# Mutating a minibinder against a bacterial TetR family regulator

The target was a bacterial transcriptional regulator of the TetR family, possibly a single domain of it. Its binding site was mostly helical, combining a partly hydrophobic patch with charged side chains.

Target sequence: MASKDTKAEIVKAGMSIISRQGFNSTGIDAILKKANVPKGSFYHYFSSKKDFGLNVLERFAAGIDRIFTSFLEDQSLPPITRLRNCLESLAARFEDNNCSIGCLVANMGQELADQDEEFREKLAGIFTTWSRHFEKCLHEARERGEIPDDISPEHTAQFFLSGFEGALLVSKVLKSPAPLRNFITIFFEQLLRQKP

Starting binder, 79 residues: HRSDDEDDDEEADRAFRRRINRLFNLFMKDLDKYRRRNDDDDDDDDDDPDDAELEDILEDYLFMLRFILRRYRRRRRRR

The predicted pose of the binder on its target:
């Protein structure tokens, strides 16, 4: 009977390796070795490497959803302040990690979206969910007059997602927070027309 | 009578306490959800808590706590 500690170690080890090397280049044997768990344990918890990869995505997305809930739904703050806090927390986390790894969903999307339809559908659902978090907050900002009435919350949230992920990628390649910080500055000051 | 600096300090302290209290309430809600999901089969010997999920919850809330602390310290130091 496998313990919960064993499943947790497998997930942690696999997520660590996938984040650095990508999904396709990550072998089950490497996961088991890093997790320091009995051979054969993997298939007790996961029916396949693909099942494991989908589980890893769900866990990463759940963590991001907790961050979004904490910042974007804080009714004690104006919506634009919620957005600033949320983006600052994500940027700080990335910078604290030496501008490495970036977004697991974007990384796996780049790797797998043309290879596997089930991964593509899961990743698309995650991006849609993230976009809706920001869209809701932007709607509230517009309703309160914090951003101009001519800004579409839906299209702006979609644009934000694409731009933020793109800026993360460039920041990771350059090992510099500047592309991400420049994107955030332009997003608020130019697109949302906020003061510095 | 208080100065503008003293009013700003009190506002920073109140904001910090509100954010910490809210974060703690969110953490407790997520713990309760975790416990319910892992106790749904309480007549079943296969009731295995997902330690990876618990570790994720703890790490996420620690991250958010550190962020709140950093902002509080920066706000107090700007004076």
């Amino acid at each position: 009977m496998a313990s919960k500690d064993t499943k947790a170690e497998i997930v942690k080890a696999g997520m660590s390796i996938i984040s650095r090397q990508g999904f396709n280049s990550t072998g089950i044997d490497a996961i088991l070795k890093k997790a320091n768990v009995p051979k054969g344990s993997f298939y007790h918890y996961f029916s396949s490497k693909k099942d494991f990869g989908l589980n890893v995505l769900e866990r990463f997305a759940a963590g991001i959803d907790r961050i979004f809930t904490s910042f974007l739904e804080d009714q004690s703050l104006p919506p634009i302040t919620r957005l600033r806090n949320c983006l600052e927390s994500l940027a700080a986390r990335f910078e604290d990690n030496n501008c490495s790894i970036g977004c697991l969903v974007a990384n796996m999307g780049q790797e797998l979206a043309d290879q596997d339809e089930e991964f593509r559908e899961k990743l698309a659902g995650i991006f849609t969910t993230w976009s809706r978090h920001f869209e809701k907050c932007l709607h509230e900002a517009r309703e309160r007059g914090e951003i101009p009435d001519d800004i579409s919350p839906e299209h702006t949230a979609q644009f934000f997602l694409s731009g933020f992920e793109g800026a993360l990628l460039v920041s990771k390649v350059l090992k510099s927070p500047a592309p991400l910080r420049n994107f955030i500055t332009i997003f608020f000051e130019q697109l949302l027309r906020q003061k510095p | 009578h208080r100065s503008d600096d003293e009013d700003d300090d009190e506002e920073a302290d109140r904001a910090f306490r509100r954010r910490i209290n809210r974060l703690f309430n969110l953490f407790m809600k997520d713990l309760d959800k975790y416990r319910r999901r892992n106790d749904d089969d309480d007549d079943d010997d296969d009731d295995d808590p997902d330690d990876a999920e618990l570790e994720d919850i703890l790490e996420d809330y620690l991250f958010m706590l550190r962020f709140i602390l950093r902002r509080y310290r920066r706000r107090r130091r700007r004076r």

The binder's second helix laid Phe63, Met64 and Phe67 against the patch around target Ile67, Phe71 and Ser89, while binder Asp56 and Asp60 paired with target arginines. From the first helix, Arg22 and Leu26 met the surface around target Ser70. All structures and effects on binding described here came from computation, not experiment.

## 1. D40E

The D40E mutant was predicted to bind about as well as the starting design and was not kept. Neither acid at this first-helix position made lasting contact with the target, although binder Asp51 newly touched target Asp5.

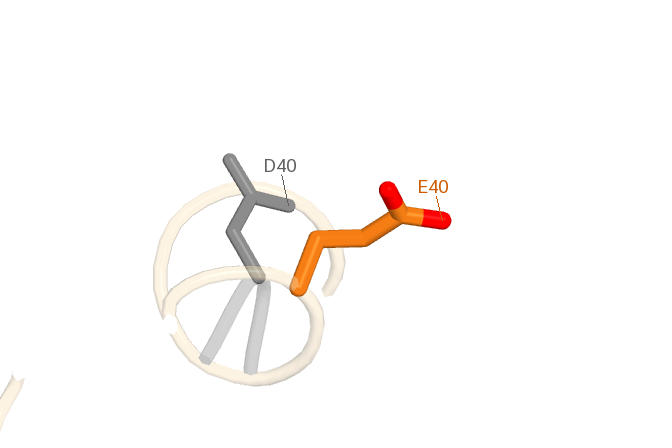
D40E is shown with the old side chain gray and the new one orange; target residues, blue in close-ups, are too distant to appear here. In every panel, a dashed line is a polar contact in that particular model; the discussion ignores those that don't recur across predictions.

## 2. P49V and E55K

Pairing P49V with E55K left predicted binding about level, so the starting design stood. In the binder's loop, Val49 only grazed target Lys4. The charge reversal in the second helix removed the salt bridge from Glu55 to target Lys12, suggesting that this pair mattered little.

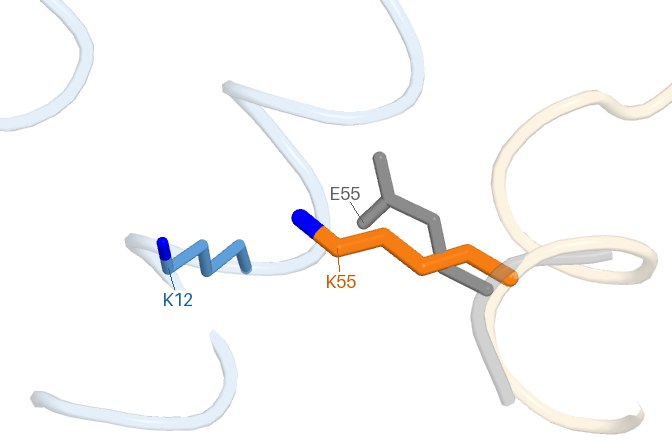
E55K is shown with target Lys12.

## 3. D56E

With D56E, the binder was predicted to bind worse, and the mutation was dropped. The longer acid kept the second helix's salt bridge to target Arg59 and added packing against it, so the contacts did not explain the loss.

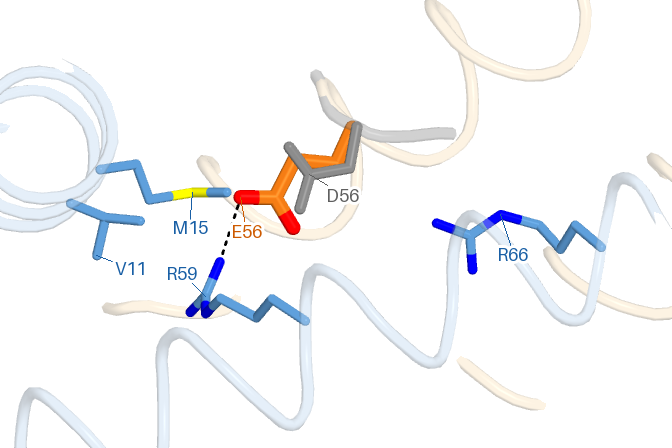
D56E is shown with target Val11, Met15, Arg59 and Arg66.

## 4. F63W

The F63W mutant was predicted to bind better and became the best design so far. Binder Phe63 had rested against target Ile67, Ser89 and Arg93. Tryptophan exchanged Ile67 for Ala92 and formed a hydrogen bond to target Asp96, while binder Leu26 gained contact with target Thr69. The indole offered a broader ring and an NH donor, either of which may have helped.

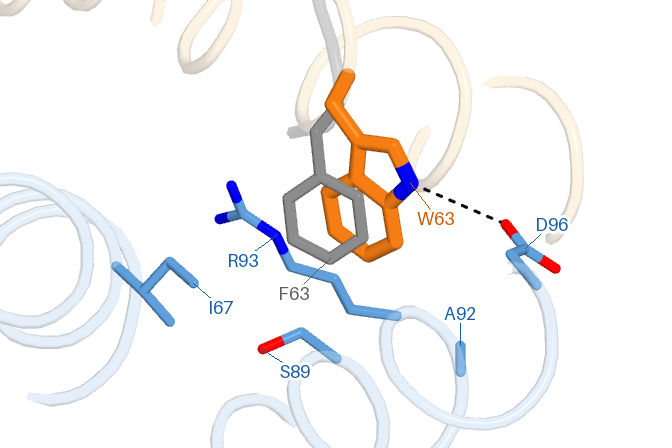
F63W is shown with target Ile67, Ser89, Ala92, Arg93 and Asp96.

## 5. L26T and D48E

The mutant carrying L26T and D48E was predicted to bind far worse than the best design so far and was discarded. Binder Leu26 had covered target Thr69 and Ser70, whereas Asp48 in the binder's loop had no stable partner. The mutant could not be placed reliably on the target. Threonine is smaller, more polar and less favorable in helices than leucine, making it the likelier cause, though neither mutation was tested alone.

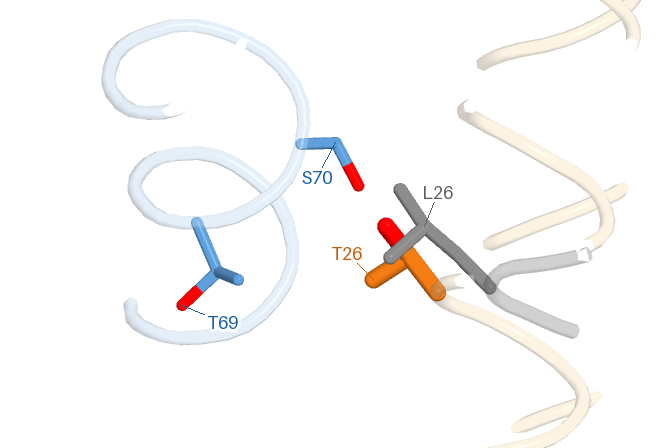
L26T is shown with target Thr69 and Ser70.

## 6. P49E and F67Y

P49E with F67Y made little difference to predicted binding, and neither was kept. Binder Tyr67 retained phenylalanine's contacts with target Phe71, Ser89 and Ala92 but not Glu88, so either ring seemed acceptable. Glu49 in the binder's loop lost proline's faint touch on target Lys4, and the bridge from binder Glu55 to target Lys12 disappeared.

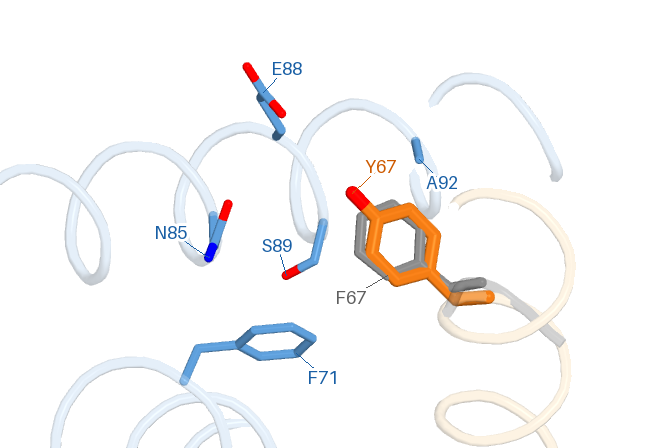
F67Y is shown with target Phe71, Asn85, Glu88, Ser89 and Ala92.

## 7. M64H

M64H gave a mutant predicted to bind far worse, and it was set aside. Binder Met64 had spanned target Arg66, Ile67, Ser70 and Phe71. Histidine reached only the last two, hydrogen bonding to Ser70. Other contacts shifted, and binder Asp60 lost its bridge to target Arg93. A flexible, nonpolar chain probably fitted this patch better than a rigid, polar ring.

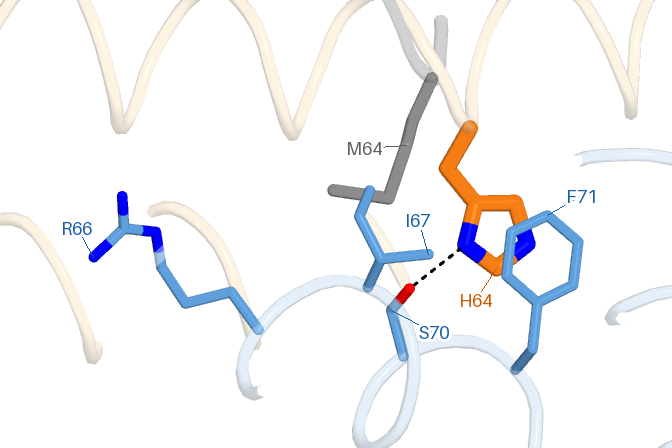
M64H is shown with target Arg66, Ile67, Ser70 and Phe71.

## 8. R74Y

Predicted binding was essentially unchanged by R74Y, which was not carried forward. Late in the binder's second helix, Arg74 had only brushed target Glu88, and tyrosine found no lasting partner.

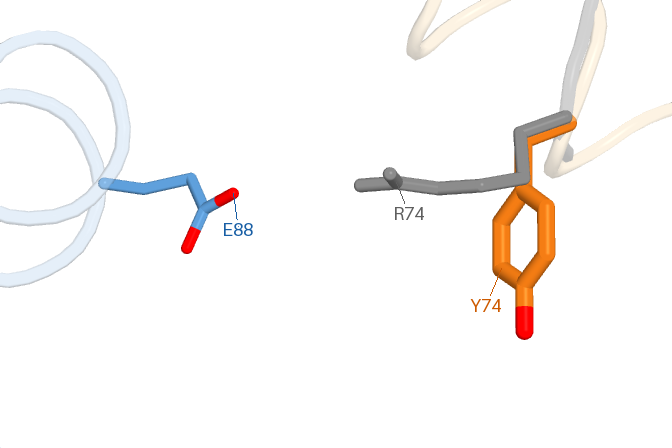
R74Y is shown with target Glu88.

## 9. R71T

The R71T mutant was predicted to bind on a par with the best design so far and did not replace it. Threonine lost the second helix's hydrogen bond to target Asn85, while binder Arg18 picked up target Asp74, Ser76 and Leu77. Either the bond was dispensable or these gains offset it.

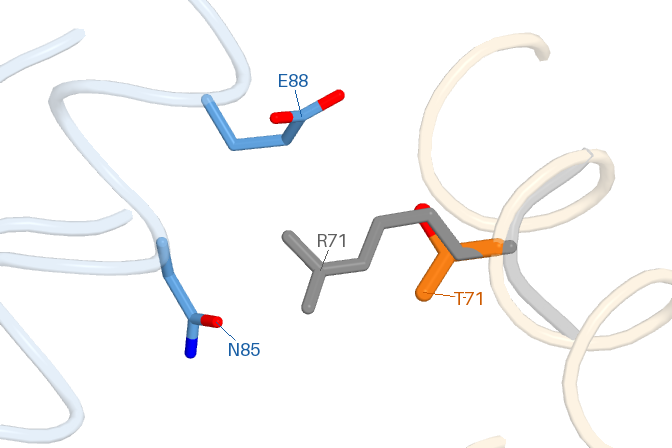
R71T is shown with target Asn85 and Glu88.

## 10. R22F and R71Q

With R22F and R71Q together, the binder was predicted to bind better, and both joined F63W in the best design so far. Binder Arg22 had hydrogen bonded to the backbone of target Thr69, Ser70 and Glu73. Phenylalanine instead lay across Ser70, Glu73 and Asp74, while binder Gln71 preserved the bond to target Asn85.

Binder Arg18 and Arg19 also reached target Ser76 and Leu77, respectively, and binder Trp63 lost its bond to target Asp96. The new ring may have seated the first helix better, but neither mutation could be credited alone.

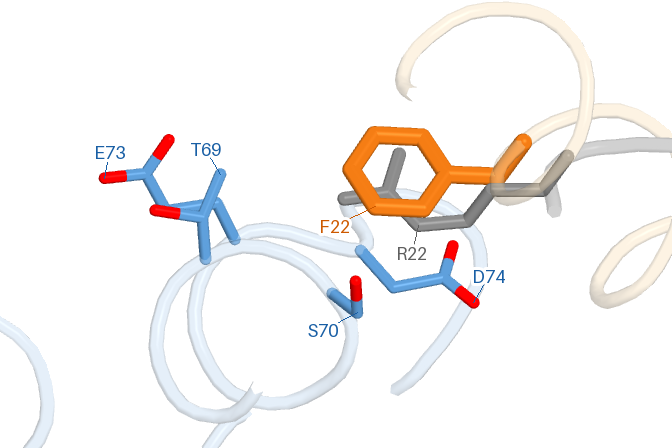
R22F is shown with target Thr69, Ser70, Glu73 and Asp74.

## 11. W63D and F67K

Combining W63D and F67K produced a mutant predicted to bind far worse, and both were dropped. The binder's two rings had together covered target Phe71, Glu88, Ser89, Ala92 and Arg93. No dependable arrangement of the mutant complex emerged. Losing that packing, and putting charges where they would have to shed water, was a plausible cause.

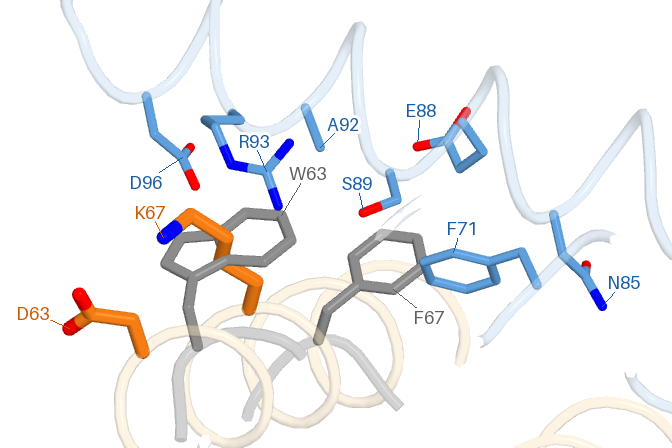
W63D and F67K are shown with target residues including Phe71, Ser89, Ala92 and Arg93.

## 12. F22L and Q71N

The mutant with F22L and Q71N was predicted to bind worse and was not kept. Binder Leu22 touched target Asp74 but no longer Ser70 or Glu73, and the shorter binder Asn71 lost the bond to target Asn85. Binder Arg19 also moved from target Leu77 to Ser70 and Phe71. Reduced reach at either mutated position could have contributed.

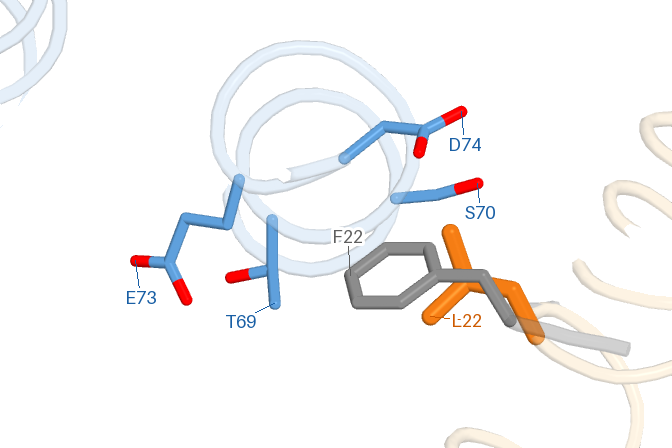
F22L is shown with target Thr69, Ser70, Glu73 and Asp74.

## 13. D51N

D51N left predicted binding much the same, so the best design so far stood. Early in the binder's second helix, asparagine kept the contact with target Asp5 and added a hydrogen bond. Removing one of two neighboring negative charges brought no evident benefit.

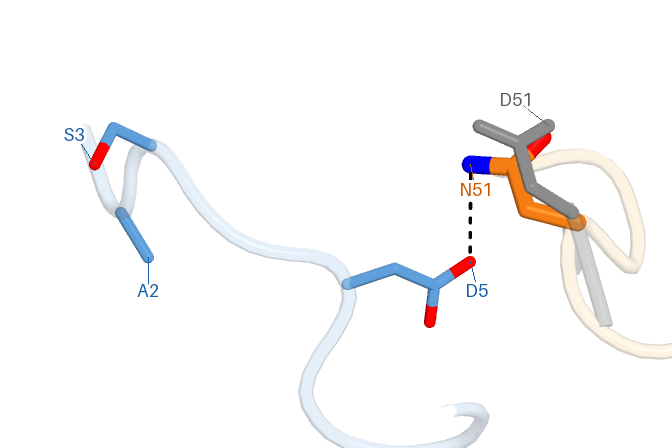
D51N is shown with target Ala2, Ser3 and Asp5.

## 14. D41Y and D56E

With D41Y and D56E, the binder was predicted to bind about equally well, and neither was retained. Position 41 in the first helix stayed out of the interface, while binder Glu56 again kept the bridge to target Arg59 and packed against it. D56E alone had been unfavorable in the starting design. The changed background or Tyr41 might account for the difference, but the contacts did not show how.

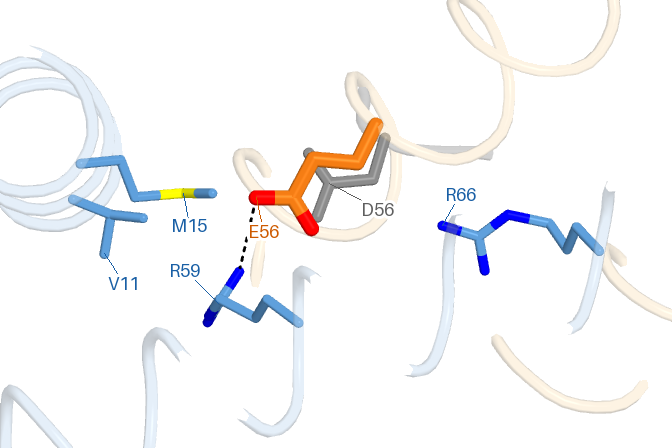
D56E is shown with target Val11, Met15, Arg59 and Arg66.

## 15. D7E

The D7E mutation was neutral for predicted binding and was not adopted. Near the start of the binder's first helix, neither acid engaged the target steadily.

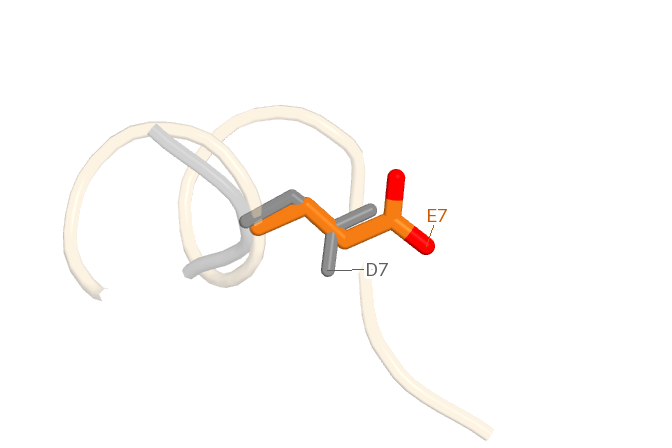
D7E is shown with no target residue near enough to draw.

## 16. L62A and Q71N

L62A with Q71N yielded a mutant predicted to bind worse, and it was discarded. Binder Asn71 again lost the bond to target Asn85, while binder Arg19 gained contacts with target Phe71 and Asp74. Position 62 in the second helix had no stable target contact before or after, though leucine may have supported the binder's fold. Since R71T had shed the same bond without penalty, that loss was an uncertain explanation.

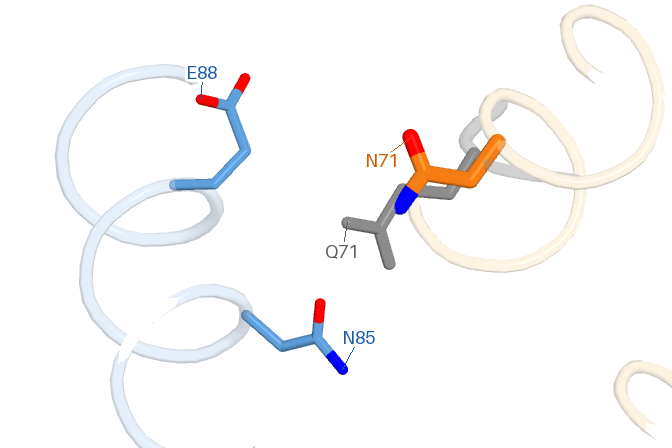
Q71N is shown with target Asn85 and Glu88.

## The best design and what the target favored

The best design overall carried R22F, F63W and R71Q. It was predicted to bind far better than the start, with a confidently modelled interface.

Final sequence: HRSDDEDDDEEADRAFRRRINFLFNLFMKDLDKYRRRNDDDDDDDDDDPDDAELEDILEDYLWMLRFILRQYRRRRRRR

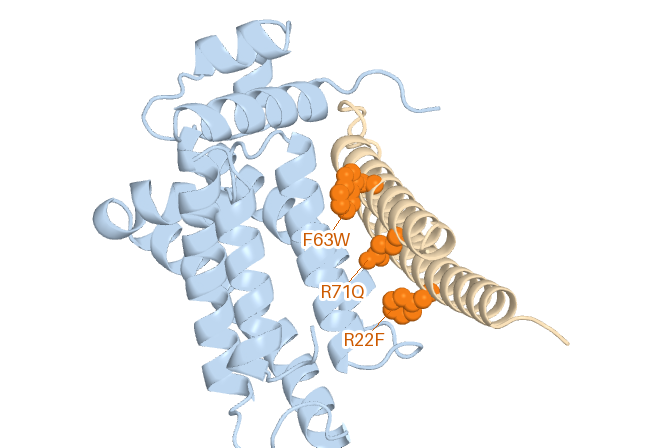
The final complex is shown with the target pale blue, the binder pale orange and the side chains changed by R22F, F63W and R71Q as orange spheres.

The predictions favored a core of large, mostly nonpolar binder side chains: tryptophan at 63 against target Ser89, Ala92 and Arg93, methionine at 64 against target Ile67 and Phe71, and phenylalanine or tyrosine at 67. They also favored leucine at 26, phenylalanine at 22 and glutamine at 71, although that evidence came from paired mutations.

Around this core, binder Asp50 paired with target Lys7, Asp56 with target Arg59, Asp60 with target Arg66 and Arg93, and Arg70 with target Asp96. Of these binder positions only 56 was varied, and aspartate was the safer choice. The predictions argued against histidine at 64, against charges at 63 and 67 together and, less certainly, against threonine at 26, leucine at 22 and asparagine at 71.